The surface this binder covers is a stretch of beta strands flanked by helices, with aromatic and aliphatic side chains along it and charged residues around its margins. It belongs to a PEP-utilising enzyme C-terminal domain-containing protein, and the binder is a 68-residue minibinder.

Target sequence: MRTVWEAEHFARLLEEEGLHRDRDFKVWAMAEVPSIAFMVEEFSQYFDGFSIGSNDLTQLVLGVDRDNDFLVRINPKYFDEREAPVLKAIYEIIKRAHKMGRTVSICGQGPSVYPQLVEFLVRAGIDSISVNPDAVLQTRVLVASAELKLLRERIDAIYHALYKQDEASEFHDILKKVFGGVRY

Starting binder: RRVLVHANNAARFVLDPDDAGKPRLRPDPNSDAVLDDDDADDPNTELILILGFDGPRPTAYARQLPRR

Computed backbone of the complex, before any changes:
């Protein structure tokens, strides 16, 4: 999906075919062209969510073609979805889609292989990850590991906030009862 | 909130102009994936149509996924 007027055109075609978005039928945009990352709110009018094509998004963000053997031989980083501008595009799609109440999925091989990419996606708030059938179990393991790490951090933050406040409140109460206030 | 991990075996469709120039959604003959009729009957799932392009060619993918 490249432009908002293509999205509007698809929406009219679906309506003409009697296909309406409802509880049982959702319509997502494939997010593989950088233009979507700039216009997420506008696209969100026509879609329930987005599916990021990480391979195609990487190529178009970095301005490269995977069929170009020359670039492949020079540096494989030209095709690496972990490059900062690619991660930024993914992040923007997730945050802006969520702000509009839309879900974001990602399709690609990277989440089955790169634990840091999985951690980035989990922390950014990805809703689902689509991989080859033979990589589903492996990817679930990586996702579970990342989710546990994030959960532990959130529990530690809540514990720190609660016990710091409770300790200060109790301490001041003791001093108030015994001394009429802080004296040191 | 749990991240869902699922297989990417989706039924692929292409959007071709028909004889009258009207756009028509056709199963991609190069796609091995098909929608499983048993999945379509599962009340805990929803049908998702994913709209995009393959080069200049409009395409669609259809998936049956767990509800959110």

Every structure and binding effect described here is a prediction rather than a measurement.

At the start, the binder's first strand pairs with the target backbone from D127 to V131, and its fourth strand does the same from target D24 to M30. Each mutant is built on, and compared with, the best design so far, called the working design.

## Mutant 1: R2E/F53S/R67K

Scoring R2E/F53S/R67K suggests much poorer predicted binding. Binder F53, on the fourth strand, rests against target M1, R2, E6 and F10. Serine trades that broad contact for hydrogen bonds to target M1 and E32. In the binder's loops, E2 brings a negative charge near target E147, while K67 keeps the salt bridge to target D24 but loses the hydrogen bond to target R23's backbone.

Losing the aromatic ring is a plausible cause, though any of the three mutations could contribute. None is kept.

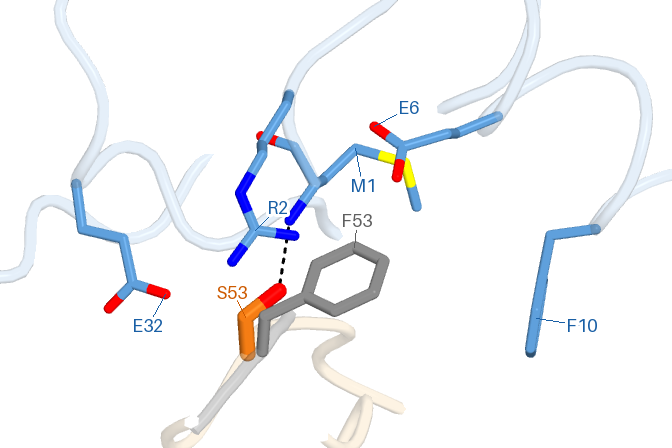
F53S beside target M1, R2, E6, F10 and E32, with the old side chain gray, the new one orange and target residues blue. Here and below, any dashes link polar atoms that lie close in one sampled model; the text counts only contacts that most of the models share.

## Mutant 2: L4F

The L4F variant's predicted affinity probably stays level with the working design's. This first-strand residue makes backbone hydrogen bonds to target D127 and I129 with either side chain, although phenylalanine gives up leucine's contact with target S128. The backbone seems to do most of the work here, and leucine stays.

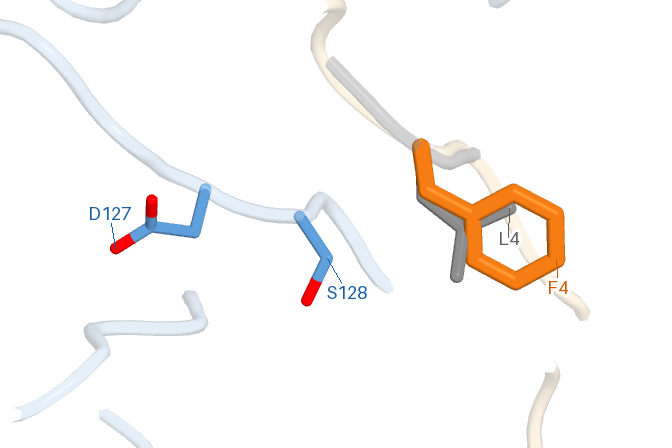
L4F with target D127 and S128.

## Mutant 3: I50Q/G52Q

With I50Q/G52Q in place, the mutant is predicted to outperform the working design. Both positions lie on the fourth strand. Binder Q50 meets target W28, M30 and S51, just as isoleucine did. Where glycine offered little contact, binder Q52 lies against target M30 and hydrogen-bonds to target E32.

That added reach may explain the gain, but neither mutation is tested alone here, and some other contacts disappear, including binder R63's hydrogen bond to target S130. Both glutamines join the working design.

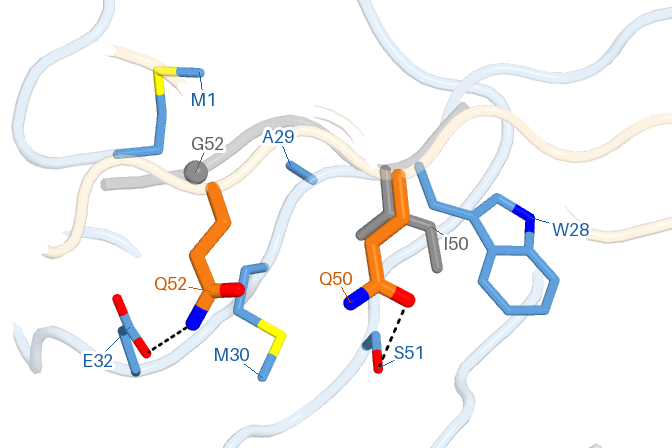
I50Q/G52Q with target W28, M30, E32 and S51.

## Mutant 4: L15I/E46R/I48S

At first look, L15I/E46R/I48S seems to hurt predicted binding badly. Beforehand, binder L15 only grazes target F10 and L13, while on the fourth strand E46 lies against target D24 and K26, and I48 against target K26 and W28.

The mutant cannot be placed reliably on the target, so its contacts are unknown. Arginine might repel target K26, and serine would cover much less of target W28, but these are chemical guesses. The working design stands.

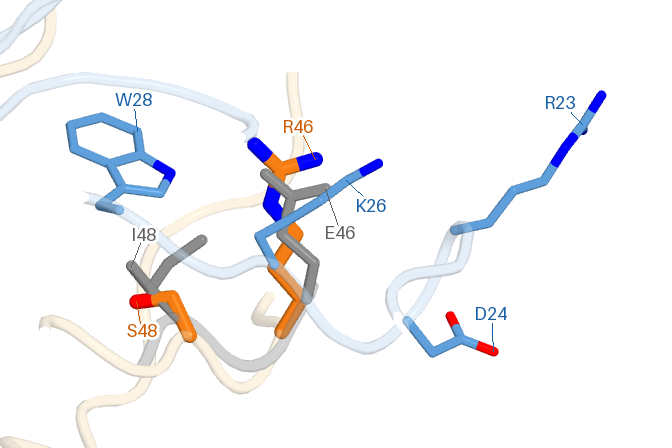
E46R/I48S with target R23, D24, K26 and W28.

## Mutant 5: P43Y/E46Q

There is reason to expect that P43Y/E46Q makes binding weaker. Binder position 43, in a loop, hardly reaches target R23 as either residue, and Q46 keeps glutamate's contacts with target D24 and K26. The contacts therefore don't explain the drop. Losing a negative charge beside the lysine could matter, as could losing proline's stiffness. Both mutations are set aside.

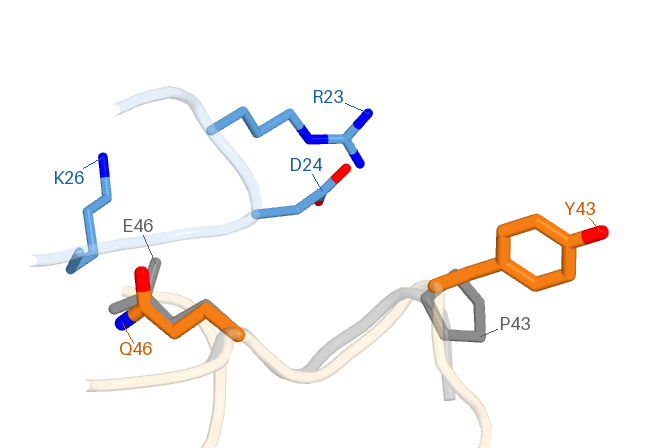
P43Y/E46Q near target R23, D24 and K26.

## Mutant 6: E46M

The prediction for E46M points to poorer binding. Methionine still touches target D24 and K26, but this time the loss belongs to position 46 alone. Like glutamine, methionine is uncharged, which suggests that glutamate's attraction to target K26 offers something that simple contact cannot. Binder E46 stays.

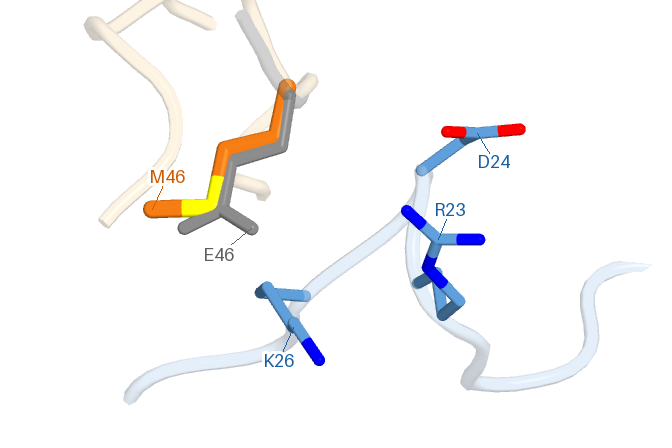
E46M near target R23, D24 and K26.

## Mutant 7: L15F

The L15F variant's modelled affinity probably rises above the working design's. Leucine, on the second strand, only brushes target F10 and L13, whereas phenylalanine settles against both. The larger ring appears to close a gap to the hydrophobic face of this target helix. Binder L25 also gains contact with target E17, including a backbone hydrogen bond. L15F is carried forward.

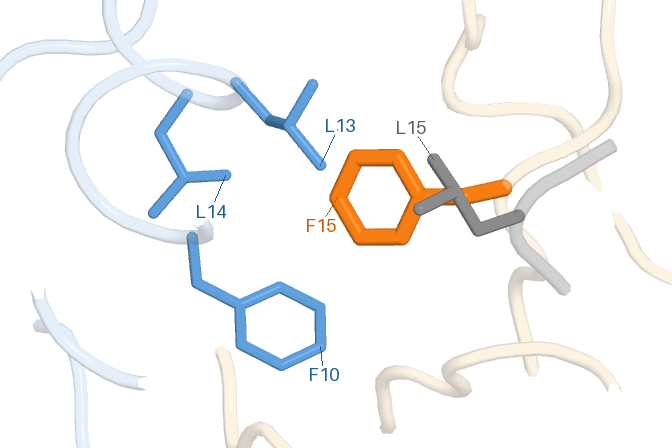
L15F with target F10, L13 and L14.

## Mutant 8: R2S/L25V/R67Y

If R2S/L25V/R67Y goes ahead, the working design is expected to remain the better binder by far. Binder position 2 has little contact before or after. On the third strand, V25 loses leucine's packing and backbone hydrogen bond with target E17. Binder Y67 still leans on target R23, but gives up the hydrogen bond to its backbone and the salt bridge to target D24.

The losses at 25 and 67 look the likelier causes, though their shares cannot be separated. All three mutations are dropped.

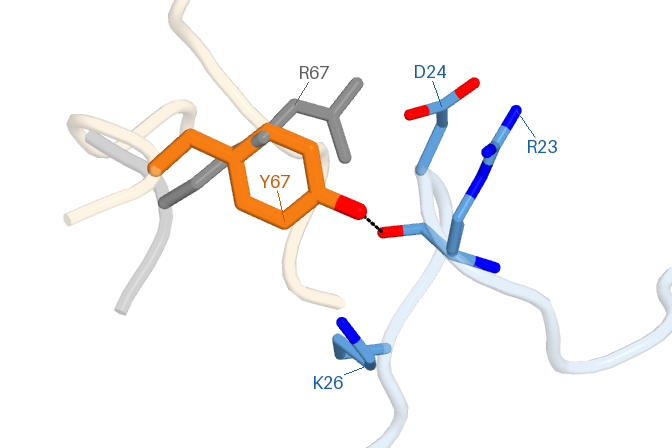
R67Y with target R23, D24 and K26.

## Mutant 9: A7D

On a quick pass, A7D seems neutral for predicted binding. Alanine and aspartate both sit against target P133 at the end of the binder's first strand. Elsewhere, binder K22 gains a salt bridge to target E16, while binder N8 loses contact with target S130 and binder D54 nears the like-charged target D56. With no clear net gain, the working design keeps alanine.

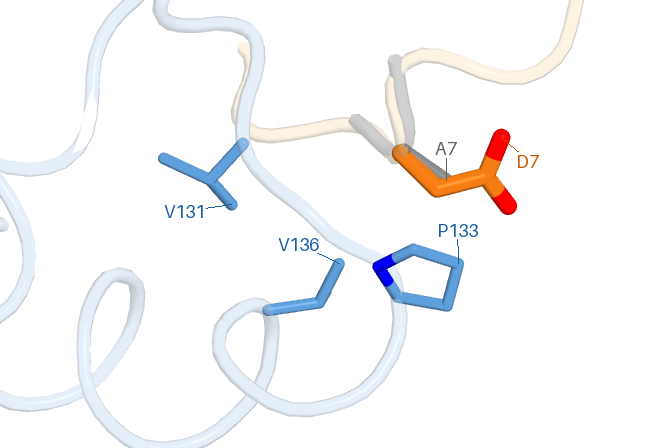
A7D with target V131, P133 and V136.

## Mutant 10: H6M/F15L

H6M/F15L can be expected to make binding much weaker. Binder M6 preserves the first strand's backbone hydrogen bonds to target I129 and V131, and adds contact with target W28. Binder L15 still reaches target F10 but lets go of target L13, and binder L25 loses its hold on target E17.

Undoing L15F probably accounts for part of the fall. Replacing histidine may add to it, although the contacts show no obvious penalty. Neither mutation is kept.

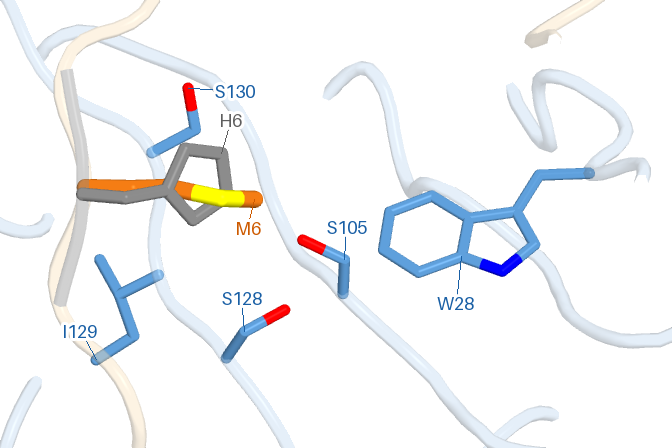
H6M with target W28, S105, S128, I129 and S130.

## Mutant 11: A7D/L51V/Q52G

Scoring A7D/L51V/Q52G suggests better predicted binding. Binder V51 retains leucine's contacts with target F10 and V27 and its backbone pairing with target W28 and M30, and now touches target F47 too. Binder D7 adds a backbone hydrogen bond to target S130, while G52 gives up most of its contact with target M30. Along the target helix, binder F15, K22 and P58 pick up target E17, E16 and L13, respectively.

Valine is well suited to beta strands and may seat this one better, but the gain belongs to the combination. All three mutations enter the working design.

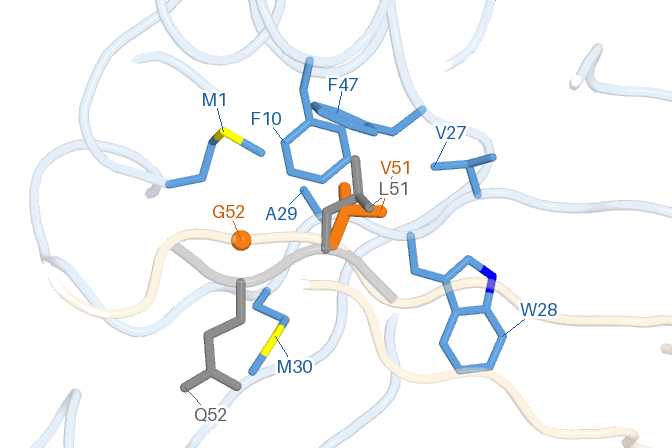
L51V/Q52G with target F10, V27, W28, M30 and F47.

## Mutant 12: Q50I

The Q50I variant's computed affinity probably stays about even with the working design's. Glutamine touches target W28 and hydrogen-bonds to target S51. Isoleucine touches both and adds target M30, but cannot form that hydrogen bond. Polar and hydrophobic contacts appear to trade about equally here, and binder Q50 stays.

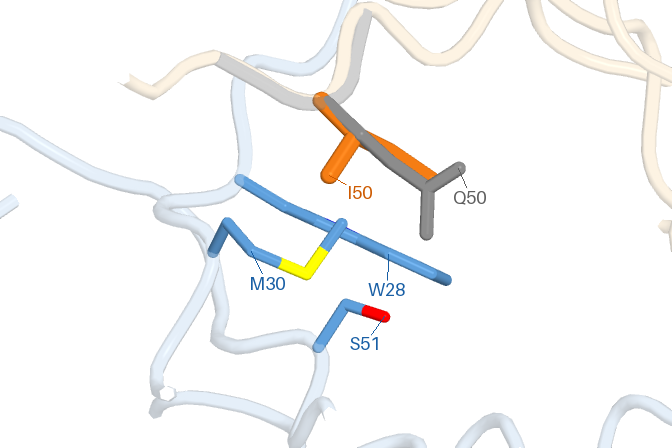
Q50I with target W28, M30 and S51.

## Mutant 13: G52I

If G52I is made, the working design is predicted to be the better binder. Isoleucine presses against target M30, which glycine only skims. However, binder D7 loses its hydrogen bond to target S130, binder F15 its contact with target E17, and binder K22 its salt bridge to target E16. A bulky, branched side chain may shift the binder enough to loosen these distant contacts. Glycine is retained.

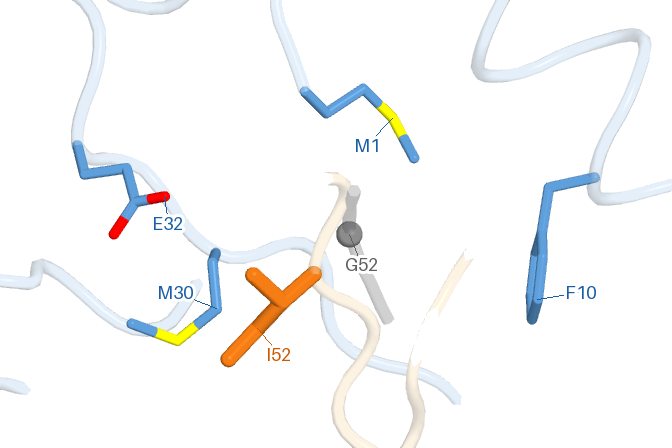
G52I with target M1, F10, M30 and E32.

## Mutant 14: K22F/E46D/I48R

A quick read of K22F/E46D/I48R is that it hurts predicted binding severely. Binder F22 loses the salt bridge to target E16 and finds no lasting contact in return. Binder D46 keeps its charge but loses the salt bridge to target K26, perhaps because it is shorter. Binder R48 stays on target W28 but leaves target K26, whose positive charge may repel it.

Binder L65 also slips off target W28. With so much lost at once, no single mutation can be blamed, and none is kept.

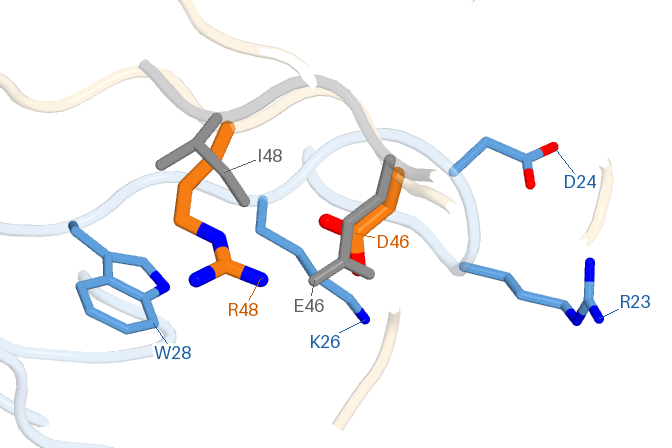
E46D/I48R with target R23, D24, K26 and W28.

## Mutant 15: T59V

There is reason to expect that T59V makes binding neither stronger nor weaker. This fifth-strand position scarcely reaches target F10 as either residue, so swapping a hydroxyl for a methyl group probably changes little that the target can feel. Threonine stays.

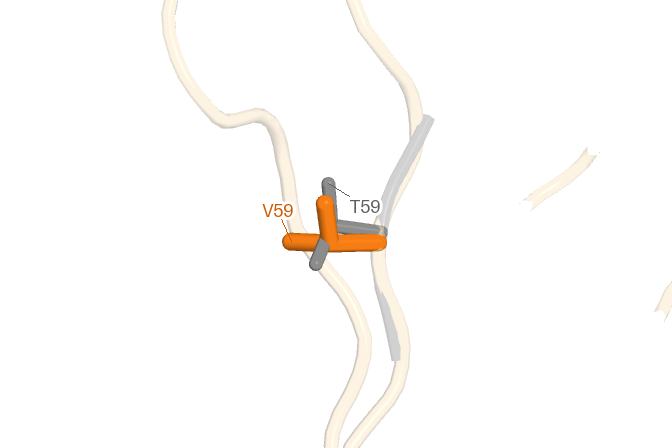
T59V, with no target residue close enough to be drawn.

## Mutant 16: R63E

The prediction for R63E suggests essentially unchanged binding. Binder R63, also on the fifth strand, has only a glancing contact with target S130, and glutamate has no consistent partner. Even a charge reversal seems tolerated at this peripheral position. The working design keeps arginine.

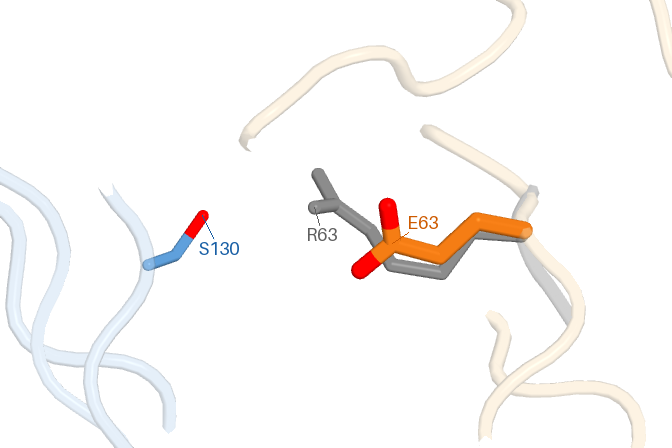
R63E near target S130.

## The final design

The best design overall is mutant 11, which carries A7D/L15F/I50Q/L51V relative to the start, with position 52 back at glycine. It is predicted to bind far better than the starting design, and its interface is modelled with confidence.

Final binder: RRVLVHDNNAARFVFDPDDAGKPRLRPDPNSDAVLDDDDADDPNTELILQVGFDGPRPTAYARQLPRR

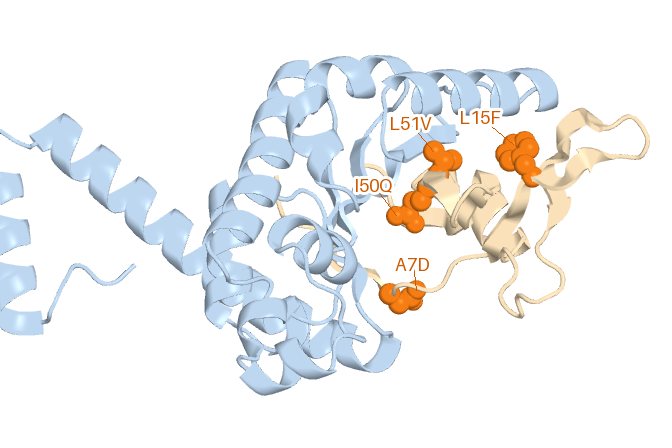
The whole final complex, with the target pale blue, the binder pale orange and side chains that differ from the start as orange spheres.

## What this target wants

The predictions favor a binder that pairs two strands with the target backbone, through binder L4, H6 and the adjoining N8 on one side and L47, L49 and V51 on the other. Hydrophobic side chains reinforce that pairing: binder V3 and V5 meet target V143, binder I48 covers target K26 and W28, and binder V51 reaches target F10, V27 and F47.

They also favor aromatic rings around target F10. Phenylalanine at binder position 15 is the only gain traced to a single mutation, and binder F53 shares that patch. At the margins, the preferred design matches charges, pairing binder E46 with target K26, binder R67 with target D24, and binder K22 with target E16.

Binder positions 4, 7, 50, 59 and 63 tolerate the alternatives tried. The clearest things to avoid are an uncharged residue at 46 and isoleucine at 52. On the less direct evidence of combined mutations, the predictions also disfavor polar replacements for binder I48 and F53, and swaps that break the salt bridges or loosen binder L25 from target E17.